How does a binder grip a surface where exposed nonpolar side chains lie among carboxylates? It has to cover the oily patch while offering the nearby acids something in exchange for the water they lose. That is the problem posed by a largely helical site on the target, a barstar (barnase inhibitor) domain-containing protein from Campylobacter.

Target sequence: MKTITLNGAKMREETAAFEYLARKFGLDPDVKNLDALYDALGEINEATQINLKNRAALSALGGYADDLIAVFTDLAEENERVKFDILS

Starting nanobody: EVQLVESGGGLVQPGGSLRLSCAASGFTFSSYIMSWVRQAPGKGLEWIGRILKKGSTRYNPSLQSLVTISRDNSKNTLYLQMNSLRAEDTATYYCARGGWVTIESIDYWGQGTTVTVSS

A model of the two together, with the target as the first chain:
Amino acid sequence: MKTITLNGAKMREETAAFEYLARKFGLDPDVKNLDALYDALGEINEATQINLKNRAALSALGGYADDLIAVFTDLAEENERVKFDILS
Amino acid sequence: EVQLVESGGGLVQPGGSLRLSCAASGFTFSSYIMSWVRQAPGKGLEWIGRILKKGSTRYNPSLQSLVTISRDNSKNTLYLQMNSLRAEDTATYYCARGGWVTIESIDYWGQGTTVTVSS
């Protein structure tokens, strides 16, 4: 089981969020929108627990925050090897 | 040899309803997210919504009260139900593979079917 914990405080701006996520998941630096992110994370083929802490800090993204969280909820719904939890 | 073929377009009166179909072939339909996109005359592409492999949907907020996307994986068919149609819904409607919330991840497009809303 691989565990990846995401810090909402590192994702207060869109460009910063994608740079952070690319580093945490080892993604191609060309991943810079939500569709690309969803597709890239769809390649996960090992048991992976994804945690989000400091969810409230994502409010800096406005309505984009809900879309970003939806990447992970959709990923976990579609991929039985992935689990997603919001810790705080 | 991926093919997406839309049908069900045509002329409809304001306030009317229409269901579009998209027949998919050349790939494992049940393994892909699918979307609908439209383009009104003289306008850009507008993502309508998408449906995940297991049936979860998400819609463009400006359209969500007008549309319902469904799929029948046993028939390799994607559907778009449209209700309470207005003249501004006149467009070519495209079936597409991909498109989680934008058109950026779409890799195959249908030819489109034209819907005209006119009295």

Residues are numbered sequentially along each chain, not by an antibody scheme. The nanobody's CDR2 loop faces target D67, D74, E78 and E80, while its CDR3 loop meets target D35 and a patch formed by L34, Y38, A70 and V71. All structures and outcomes here are computed rather than measured, with each effect judged by comparing predicted interfaces. Every trial is built on and compared with the reference, meaning the best design so far, which at first is the starting nanobody.

Trial 1. What does K53R + R58E do in CDR2?

Result: The pair is predicted to weaken binding greatly, and the reference stands. In the reference, binder K53 rests against target E78 and hydrogen bonds to it through the backbone, while binder R58 forms a salt bridge with target D67. The variant cannot be placed reliably on the target. Repulsion between the new glutamate and target D67 is a plausible cause, although neither replacement is tested alone.

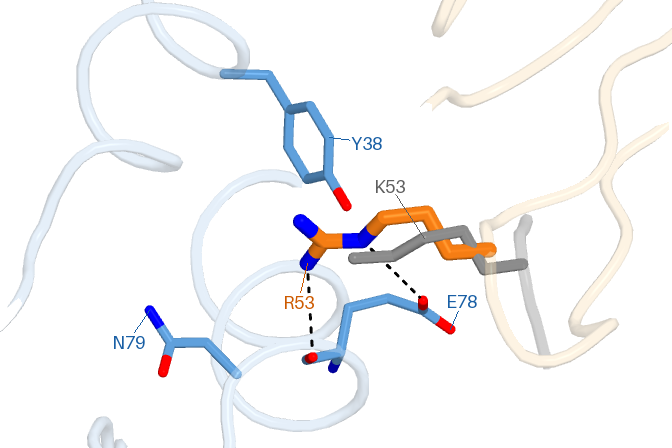
K53R is shown with target Y38, E78 and N79, with the old side chain gray, the new one orange and target residues blue. Each close-up shows one of several predicted models, with close polar atoms joined by dashes; some don't hold up in repeat predictions, and the text doesn't count them.

Trial 2. What follows from T102S, which removes a methyl group in CDR3?

Result: This design is predicted to bind more tightly and becomes the reference. Serine hydrogen bonds to target D35 through backbone and side chain, just as threonine does. The gains appear nearby, where binder E104 now lies against target D35 and binder S105 adds a backbone hydrogen bond to it. Losing the methyl may let the loop settle more closely around this carboxylate.

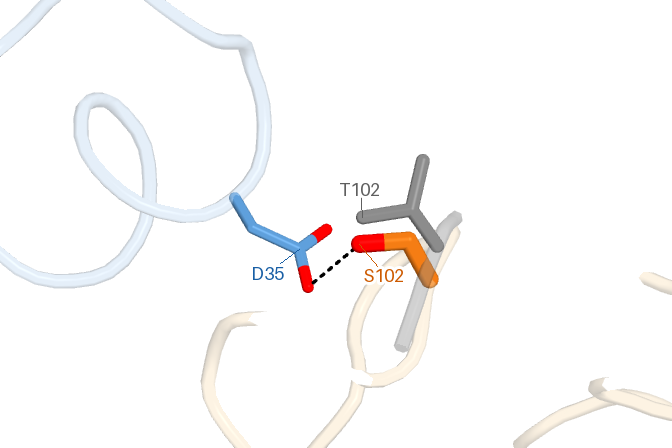
T102S is shown beside target D35.

Trial 3. How does the design respond to I33V + G99S?

Result: The combination is computed to be strongly unfavorable and is dropped. Binder I33, in CDR1, only grazes target Y38 and E78, and binder G99, in CDR3, hardly reaches target D35. The variant has no dependable bound arrangement. Such faint contacts do not explain so large a loss, though either residue might help shape the loops.

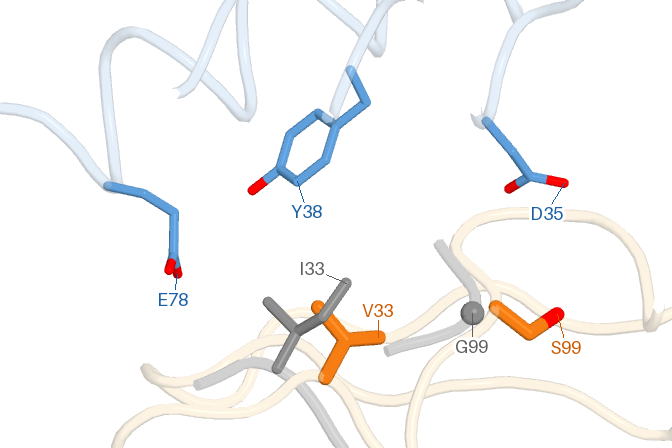
G99S and I33V appear with target D35, Y38 and E78.

Trial 4. What is the effect of K53L + I103V?

Result: The variant is predicted to bind much more weakly, so the reference stays. Binder L53 keeps the backbone hydrogen bond to target E78 but no longer lies against that residue. In CDR3, I103 skims target D35, whereas V103 makes no lasting contact. Removing a positive charge beside an acidic helix could be costly, but its share of the loss is unknown.

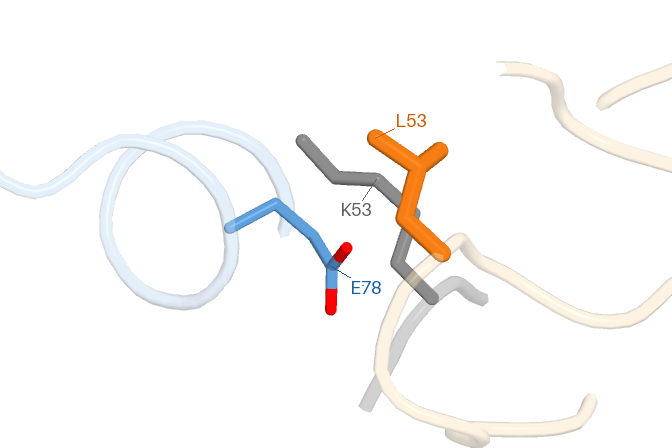
K53L is shown next to target E78.

Trial 5. What happens when E104Y puts an aromatic ring in CDR3?

Result: Predicted binding is essentially unchanged, and the reference keeps its glutamate. Binder E104 sits against target D35, while the tyrosine only brushes target N33 and D35. Removing a negative charge near an aspartate may offset the lost contact, or this side chain may contribute little.

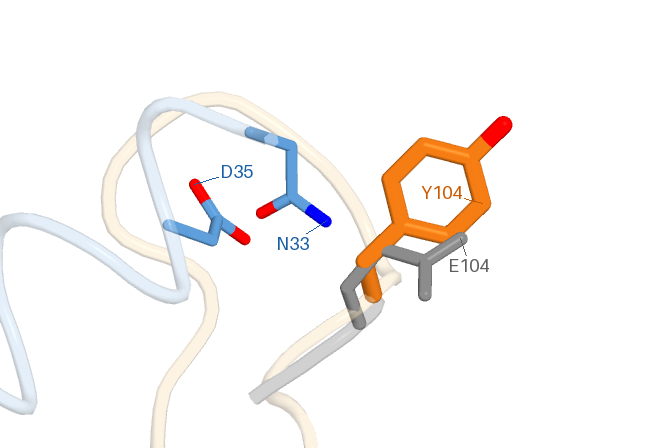
E104Y appears with target N33 and D35.

Trial 6. How does G99A + E104L fare?

Result: These replacements are predicted to weaken binding sharply, and neither is kept. Binder A99 has as little contact with target D35 as glycine does, and binder position 104 moves from target D35 to N33. Binder S105 also loses its backbone and side-chain hydrogen bonds to target D35. This suggests a disturbed CDR3 loop, perhaps because position 99 has little room for a side chain, although the leucine could also be responsible.

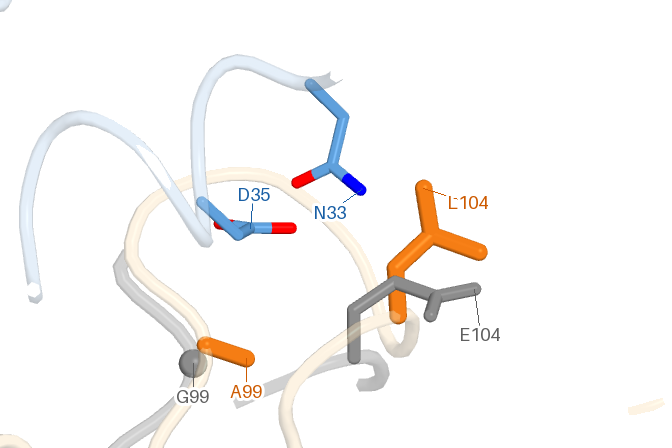
E104L and G99A are drawn with target N33 and D35.

Trial 7. What comes of W100L + V101Y, which moves the aromatic side chain one place along CDR3?

Result: The move is computed to be unfavorable, and the reference holds. Binder W100 covers target L34, Y38, A70, V71 and D74 and hydrogen bonds to D74, whereas leucine reaches only target D35 and Y38. Binder Y101 takes over much of that role, meeting target L34, A70 and V71 and bonding to D74 and the V71 backbone. However, backbone bonds to target D35 vanish at binder positions 101, 102 and 105, which probably outweighs the new one from L100.

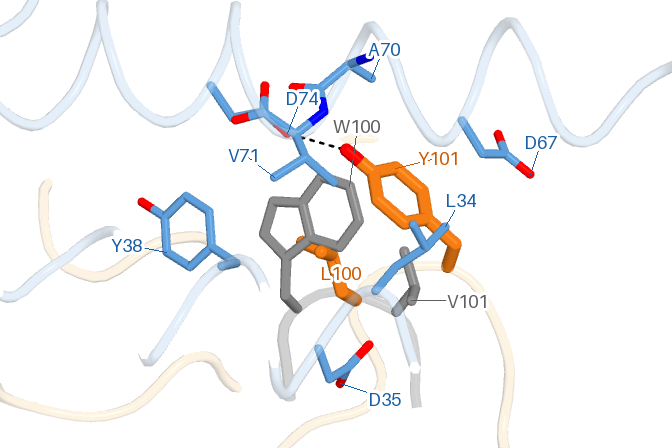
W100L and V101Y are shown among target L34, D35, Y38, A70, V71 and D74.

Trial 8. What do the rings introduced by I33F + R50Y do?

Result: Much weaker binding is predicted, and the pair is set aside. Binder R50, in CDR2, forms a salt bridge with target D74 that neutral tyrosine cannot reproduce. Binder I33 lies at the fringe of target Y38 and E78, where phenylalanine adds bulk. Lost charge and crowding are both possible causes, but the variant's placement is too uncertain to tell.

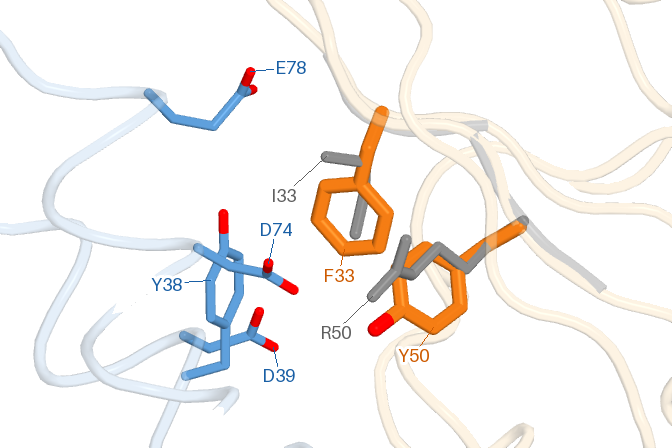
I33F and R50Y are overlaid on the reference pose, with target Y38, D39, D74 and E78.

Trial 9. How does I103D + S105N affect the interface?

Result: The pair is predicted to strengthen binding and joins T102S in the reference. Binder N105 gives up serine's hydrogen bonds to target D35, but stays against it, reaches target A36 and hydrogen bonds to target D39. Binder D103, like the isoleucine, scarcely meets target D35, and binder E104 loses its close contact there. The wider reach of asparagine may help, or aspartate may suit the loop better than isoleucine; the contacts do not decide between them.

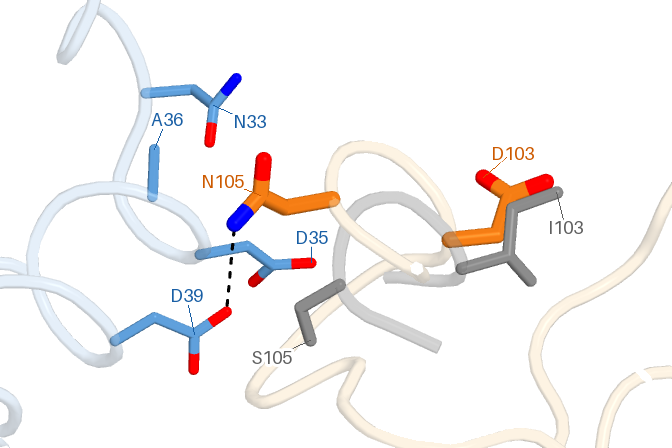
S105N and I103D appear with target N33, D35, A36 and D39.

Trial 10. What happens with I33H + S102T?

Result: This variant is computed to be highly unfavorable and is not carried forward. In the reference, binder I33 now rests on target Y38, and binder S102 hydrogen bonds to target D35. No trustworthy complex emerges for the variant. Restoring threonine undoes the gain of trial 2, but the starting design docks with that threonine, so the polar histidine probably adds a cost of its own.

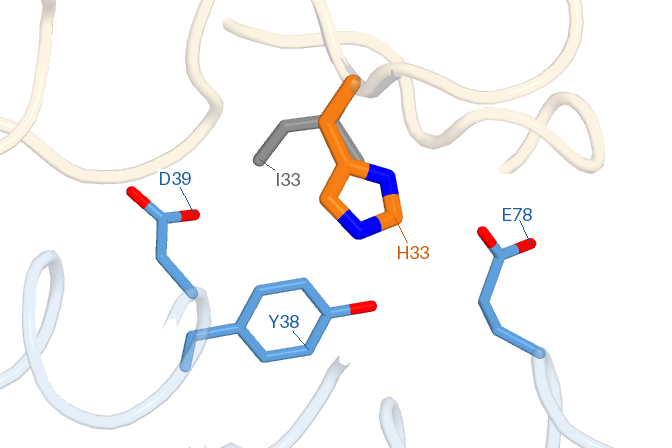
I33H is superimposed on the reference pose, beside target Y38, D39 and E78.

Trial 11. What is the outcome of W100Y + N105S?

Result: The design is predicted to bind more tightly and becomes the reference, retaining S102 and D103. Binder Y100 loses tryptophan's contact with target L34 but still lies against D35, Y38, V71 and D74 and hydrogen bonds to D74. Its hydroxyl also bonds to the backbone of target A70, and its own backbone bonds to target D35. Binder S105 trades the bond to target D39 for one to D35. Tyrosine seems well matched to this partly polar patch, though the two replacements are not separated.

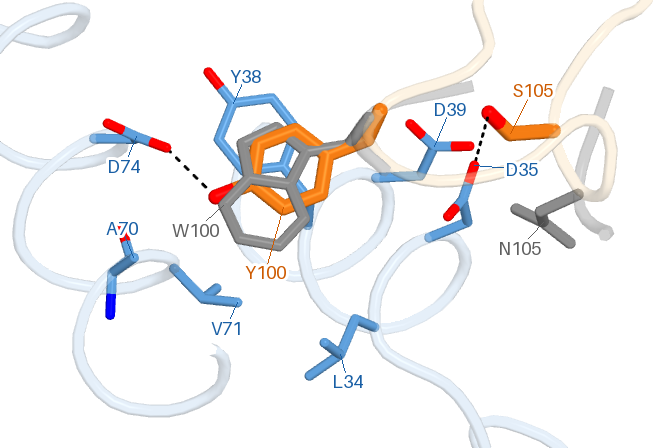
W100Y and N105S are drawn with target L34, D35, Y38, D39, A70, V71 and D74.

Trial 12. How does K54R + S105G compare?

Result: Binding is predicted to stay about the same, so the reference is retained. Binder R54 preserves lysine's contacts with target E78 and adds a salt bridge to target E80 and a hydrogen bond to the E77 backbone. Binder Y100 gains a bond to the backbone of target V71, but G105 loses serine's hold on target D35. The gains and the loss may cancel.

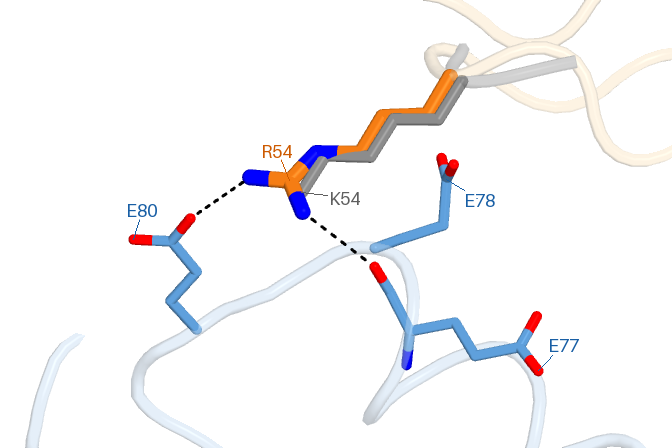
K54R is shown with target E77, E78 and E80.

Trial 13. What does R50Q + L52R do by relocating an arginine within CDR2?

Result: It is predicted to weaken binding greatly and is discarded. Binder Q50 loses the salt bridge to target D74 and finds no stable partner. Binder R52 covers target D74 and E78 as leucine does, and forms salt bridges with them and with E77. Binder S56 gains a hydrogen bond to target E77, while binder R58 leaves target D67 for D74. Where the charges pair appears to matter more than simply adding salt bridges.

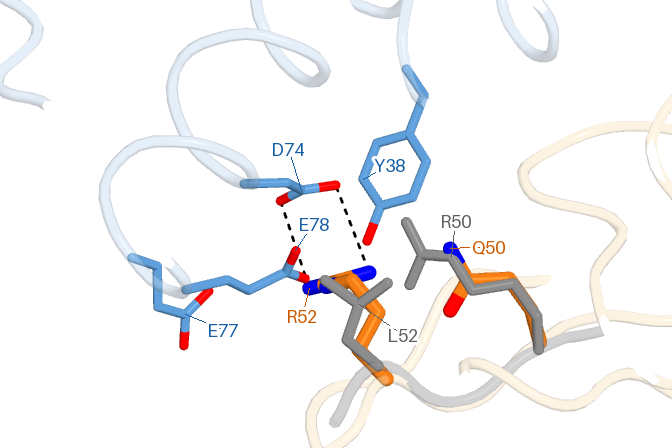
L52R and R50Q appear with target Y38, D74, E77 and E78.

Trial 14. What follows from Y100G + V101Y?

Result: The variant is predicted to bind far more weakly, leaving the reference in place. Binder G100 retains only the backbone bond to target D35. Binder Y101 spreads over target L34, D35, Y38, A70 and V71 and hydrogen bonds to D74, but the nanobody shifts. Its K53 no longer lies against target E78, although its K54 gains a bond to that residue's backbone. As in trial 7, a ring at 101 seems a poor substitute for one at 100.

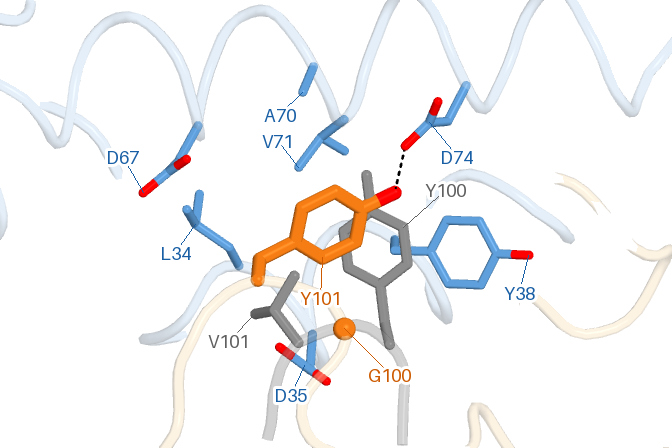
V101Y and Y100G are shown among target L34, D35, Y38, A70, V71 and D74.

Trial 15. How does the design respond to Y100F + E104M?

Result: The pair is computed to be very unfavorable and is not adopted. Binder F100 touches the same surface as tyrosine but, lacking the hydroxyl, loses the hydrogen bonds to target D74 and the A70 backbone. Covering those polar groups without a partner is a likely penalty. Binder M104 may contribute too, since it settles against target N33 as leucine does in trial 6.

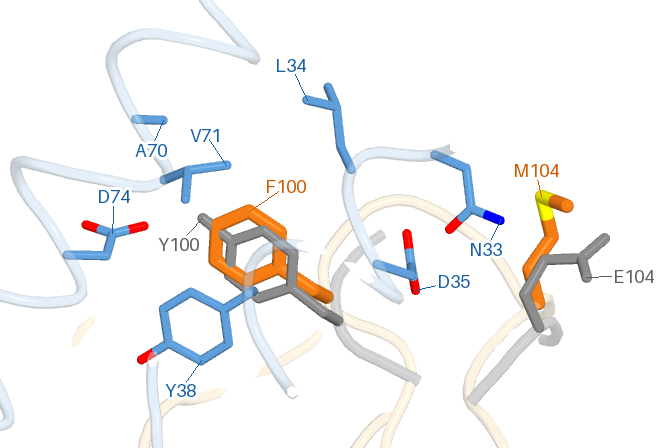
Y100F and E104M are drawn with target N33, D35, Y38, A70, V71 and D74.

Trial 16. What is the effect of the adjacent threonines in L52T + K53T?

Result: They are predicted to weaken binding severely, and the reference stays. Binder T52 exchanges leucine's coverage of target D74 and E78 for a hydrogen bond to E78, while binder positions 53 and 54 lose their backbone bonds to that glutamate. New contacts form from binder K54, S56 and Y100 to target E77, D74 and V71, respectively. These apparently cannot make up for the loop's looser fit around target E78.

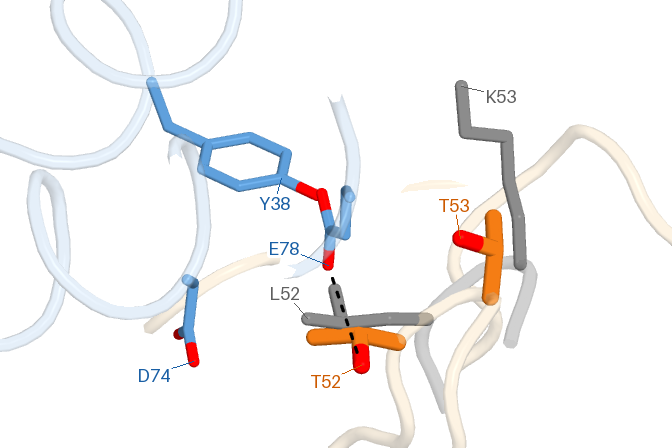
L52T and K53T appear beside target Y38, D74 and E78.

Trial 17. What does V101S do in CDR3?

Result: This replacement is computed to be unfavorable, so valine remains. Serine keeps the backbone bond to target D35 and adds a side-chain bond, but gives up valine's nonpolar contact with target L34. Binder S102 also loses its side-chain bond to target D35. The likely net effect is that one hydroxyl displaces another while a hydrophobic contact is sacrificed.

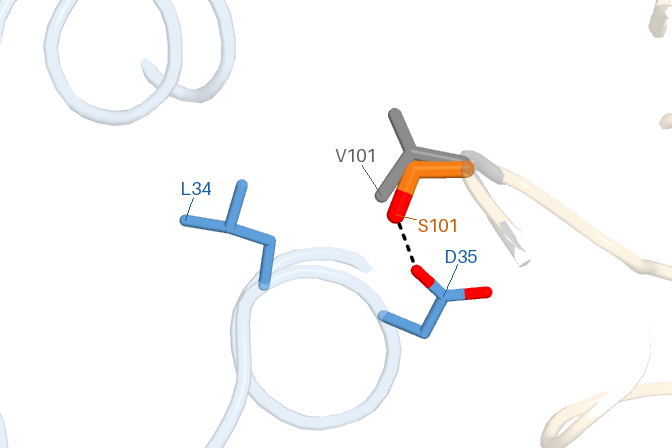
V101S is shown with target L34 and D35.

Trial 18. How does L52T + K54I fare?

Result: Far weaker binding is predicted, and both replacements are dropped. In the reference, binder L52 lies across target D74 and E78, and binder K54 touches target E78 and bonds to it through the backbone. The variant has no reliable docking position, so its contacts are unknown. Shortening position 52, as in trial 16, and removing a positive charge could each loosen CDR2.

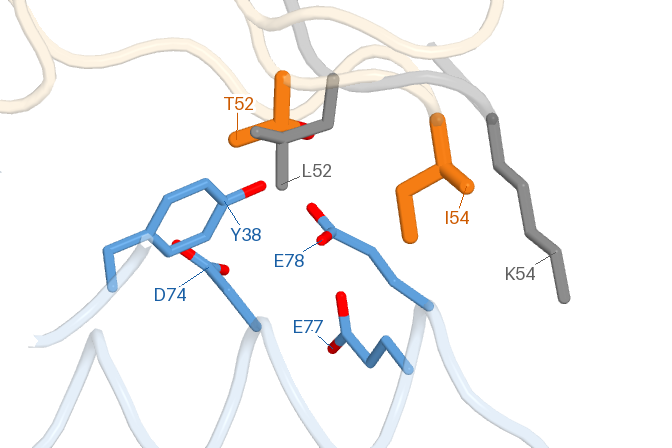
L52T and K54I are drawn with target Y38, D74, E77 and E78.

Trial 19. What comes of the larger nonpolar side chains in L52F + V101L?

Result: The design is predicted to bind much more weakly, and the reference is unchanged. Binder F52 keeps leucine's contacts and also reaches target Y38, while binder L101 meets target L34 and D35 as valine does. Yet binder K54 loses its backbone bond and close contact with target E78. The added bulk may push CDR2 out of position, though neither replacement can be singled out.

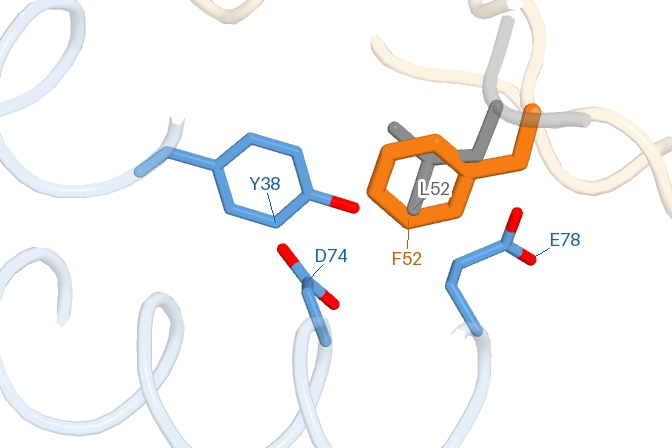
L52F appears with target Y38, D74 and E78.

The best design overall is the reference from trial 11, which carries W100Y + T102S + I103D, with position 105 back at serine. It is predicted to bind far more tightly than the starting nanobody, and its interface is modelled with confidence.

Final sequence: EVQLVESGGGLVQPGGSLRLSCAASGFTFSSYIMSWVRQAPGKGLEWIGRILKKGSTRYNPSLQSLVTISRDNSKNTLYLQMNSLRAEDTATYYCARGGYVSDESIDYWGQGTTVTVSS

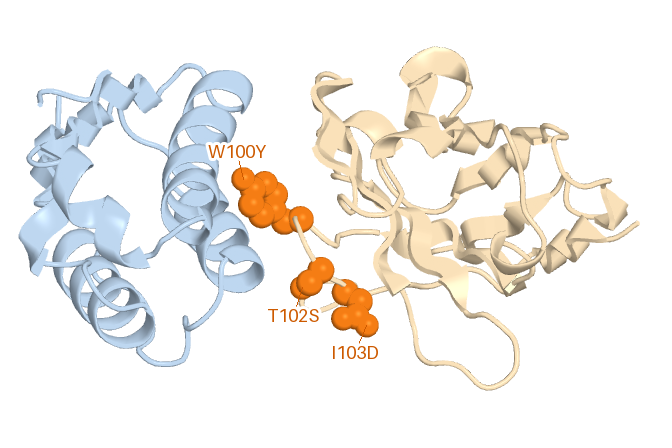
The whole final complex is shown with the target pale blue, the binder pale orange and the side chains that differ from the start as orange spheres.

Against this target, the predictions favor a CDR3 that surrounds target D35 with hydrogen bonds while covering the neighboring nonpolar patch. Binder position 100 does best with an aromatic side chain that can donate a hydrogen bond to target D74, as tyrosine does. Valine suits position 101, against target L34, and serine is preferred to threonine at 102. Serine at binder 105 also bonds to target D35, but that position appears more tolerant, and the separate value of binder D103 is unresolved.

In CDR2, the predictions favor arginines at 50 and 58, paired with target D74 and D67, and leucine at 52. Lysines at binder 53 and 54 hold target E78 through backbone bonds and close contact, with arginine apparently tolerated at 54. The changes to avoid, mostly on evidence from paired replacements, are removing or relocating these positive charges, resizing binder L52, altering binder I33 or G99, moving the ring from position 100 or removing its donor, and putting a small polar residue at 101. Extra contacts seldom improve predicted binding when they cost the loops their fit around target D35 and E78.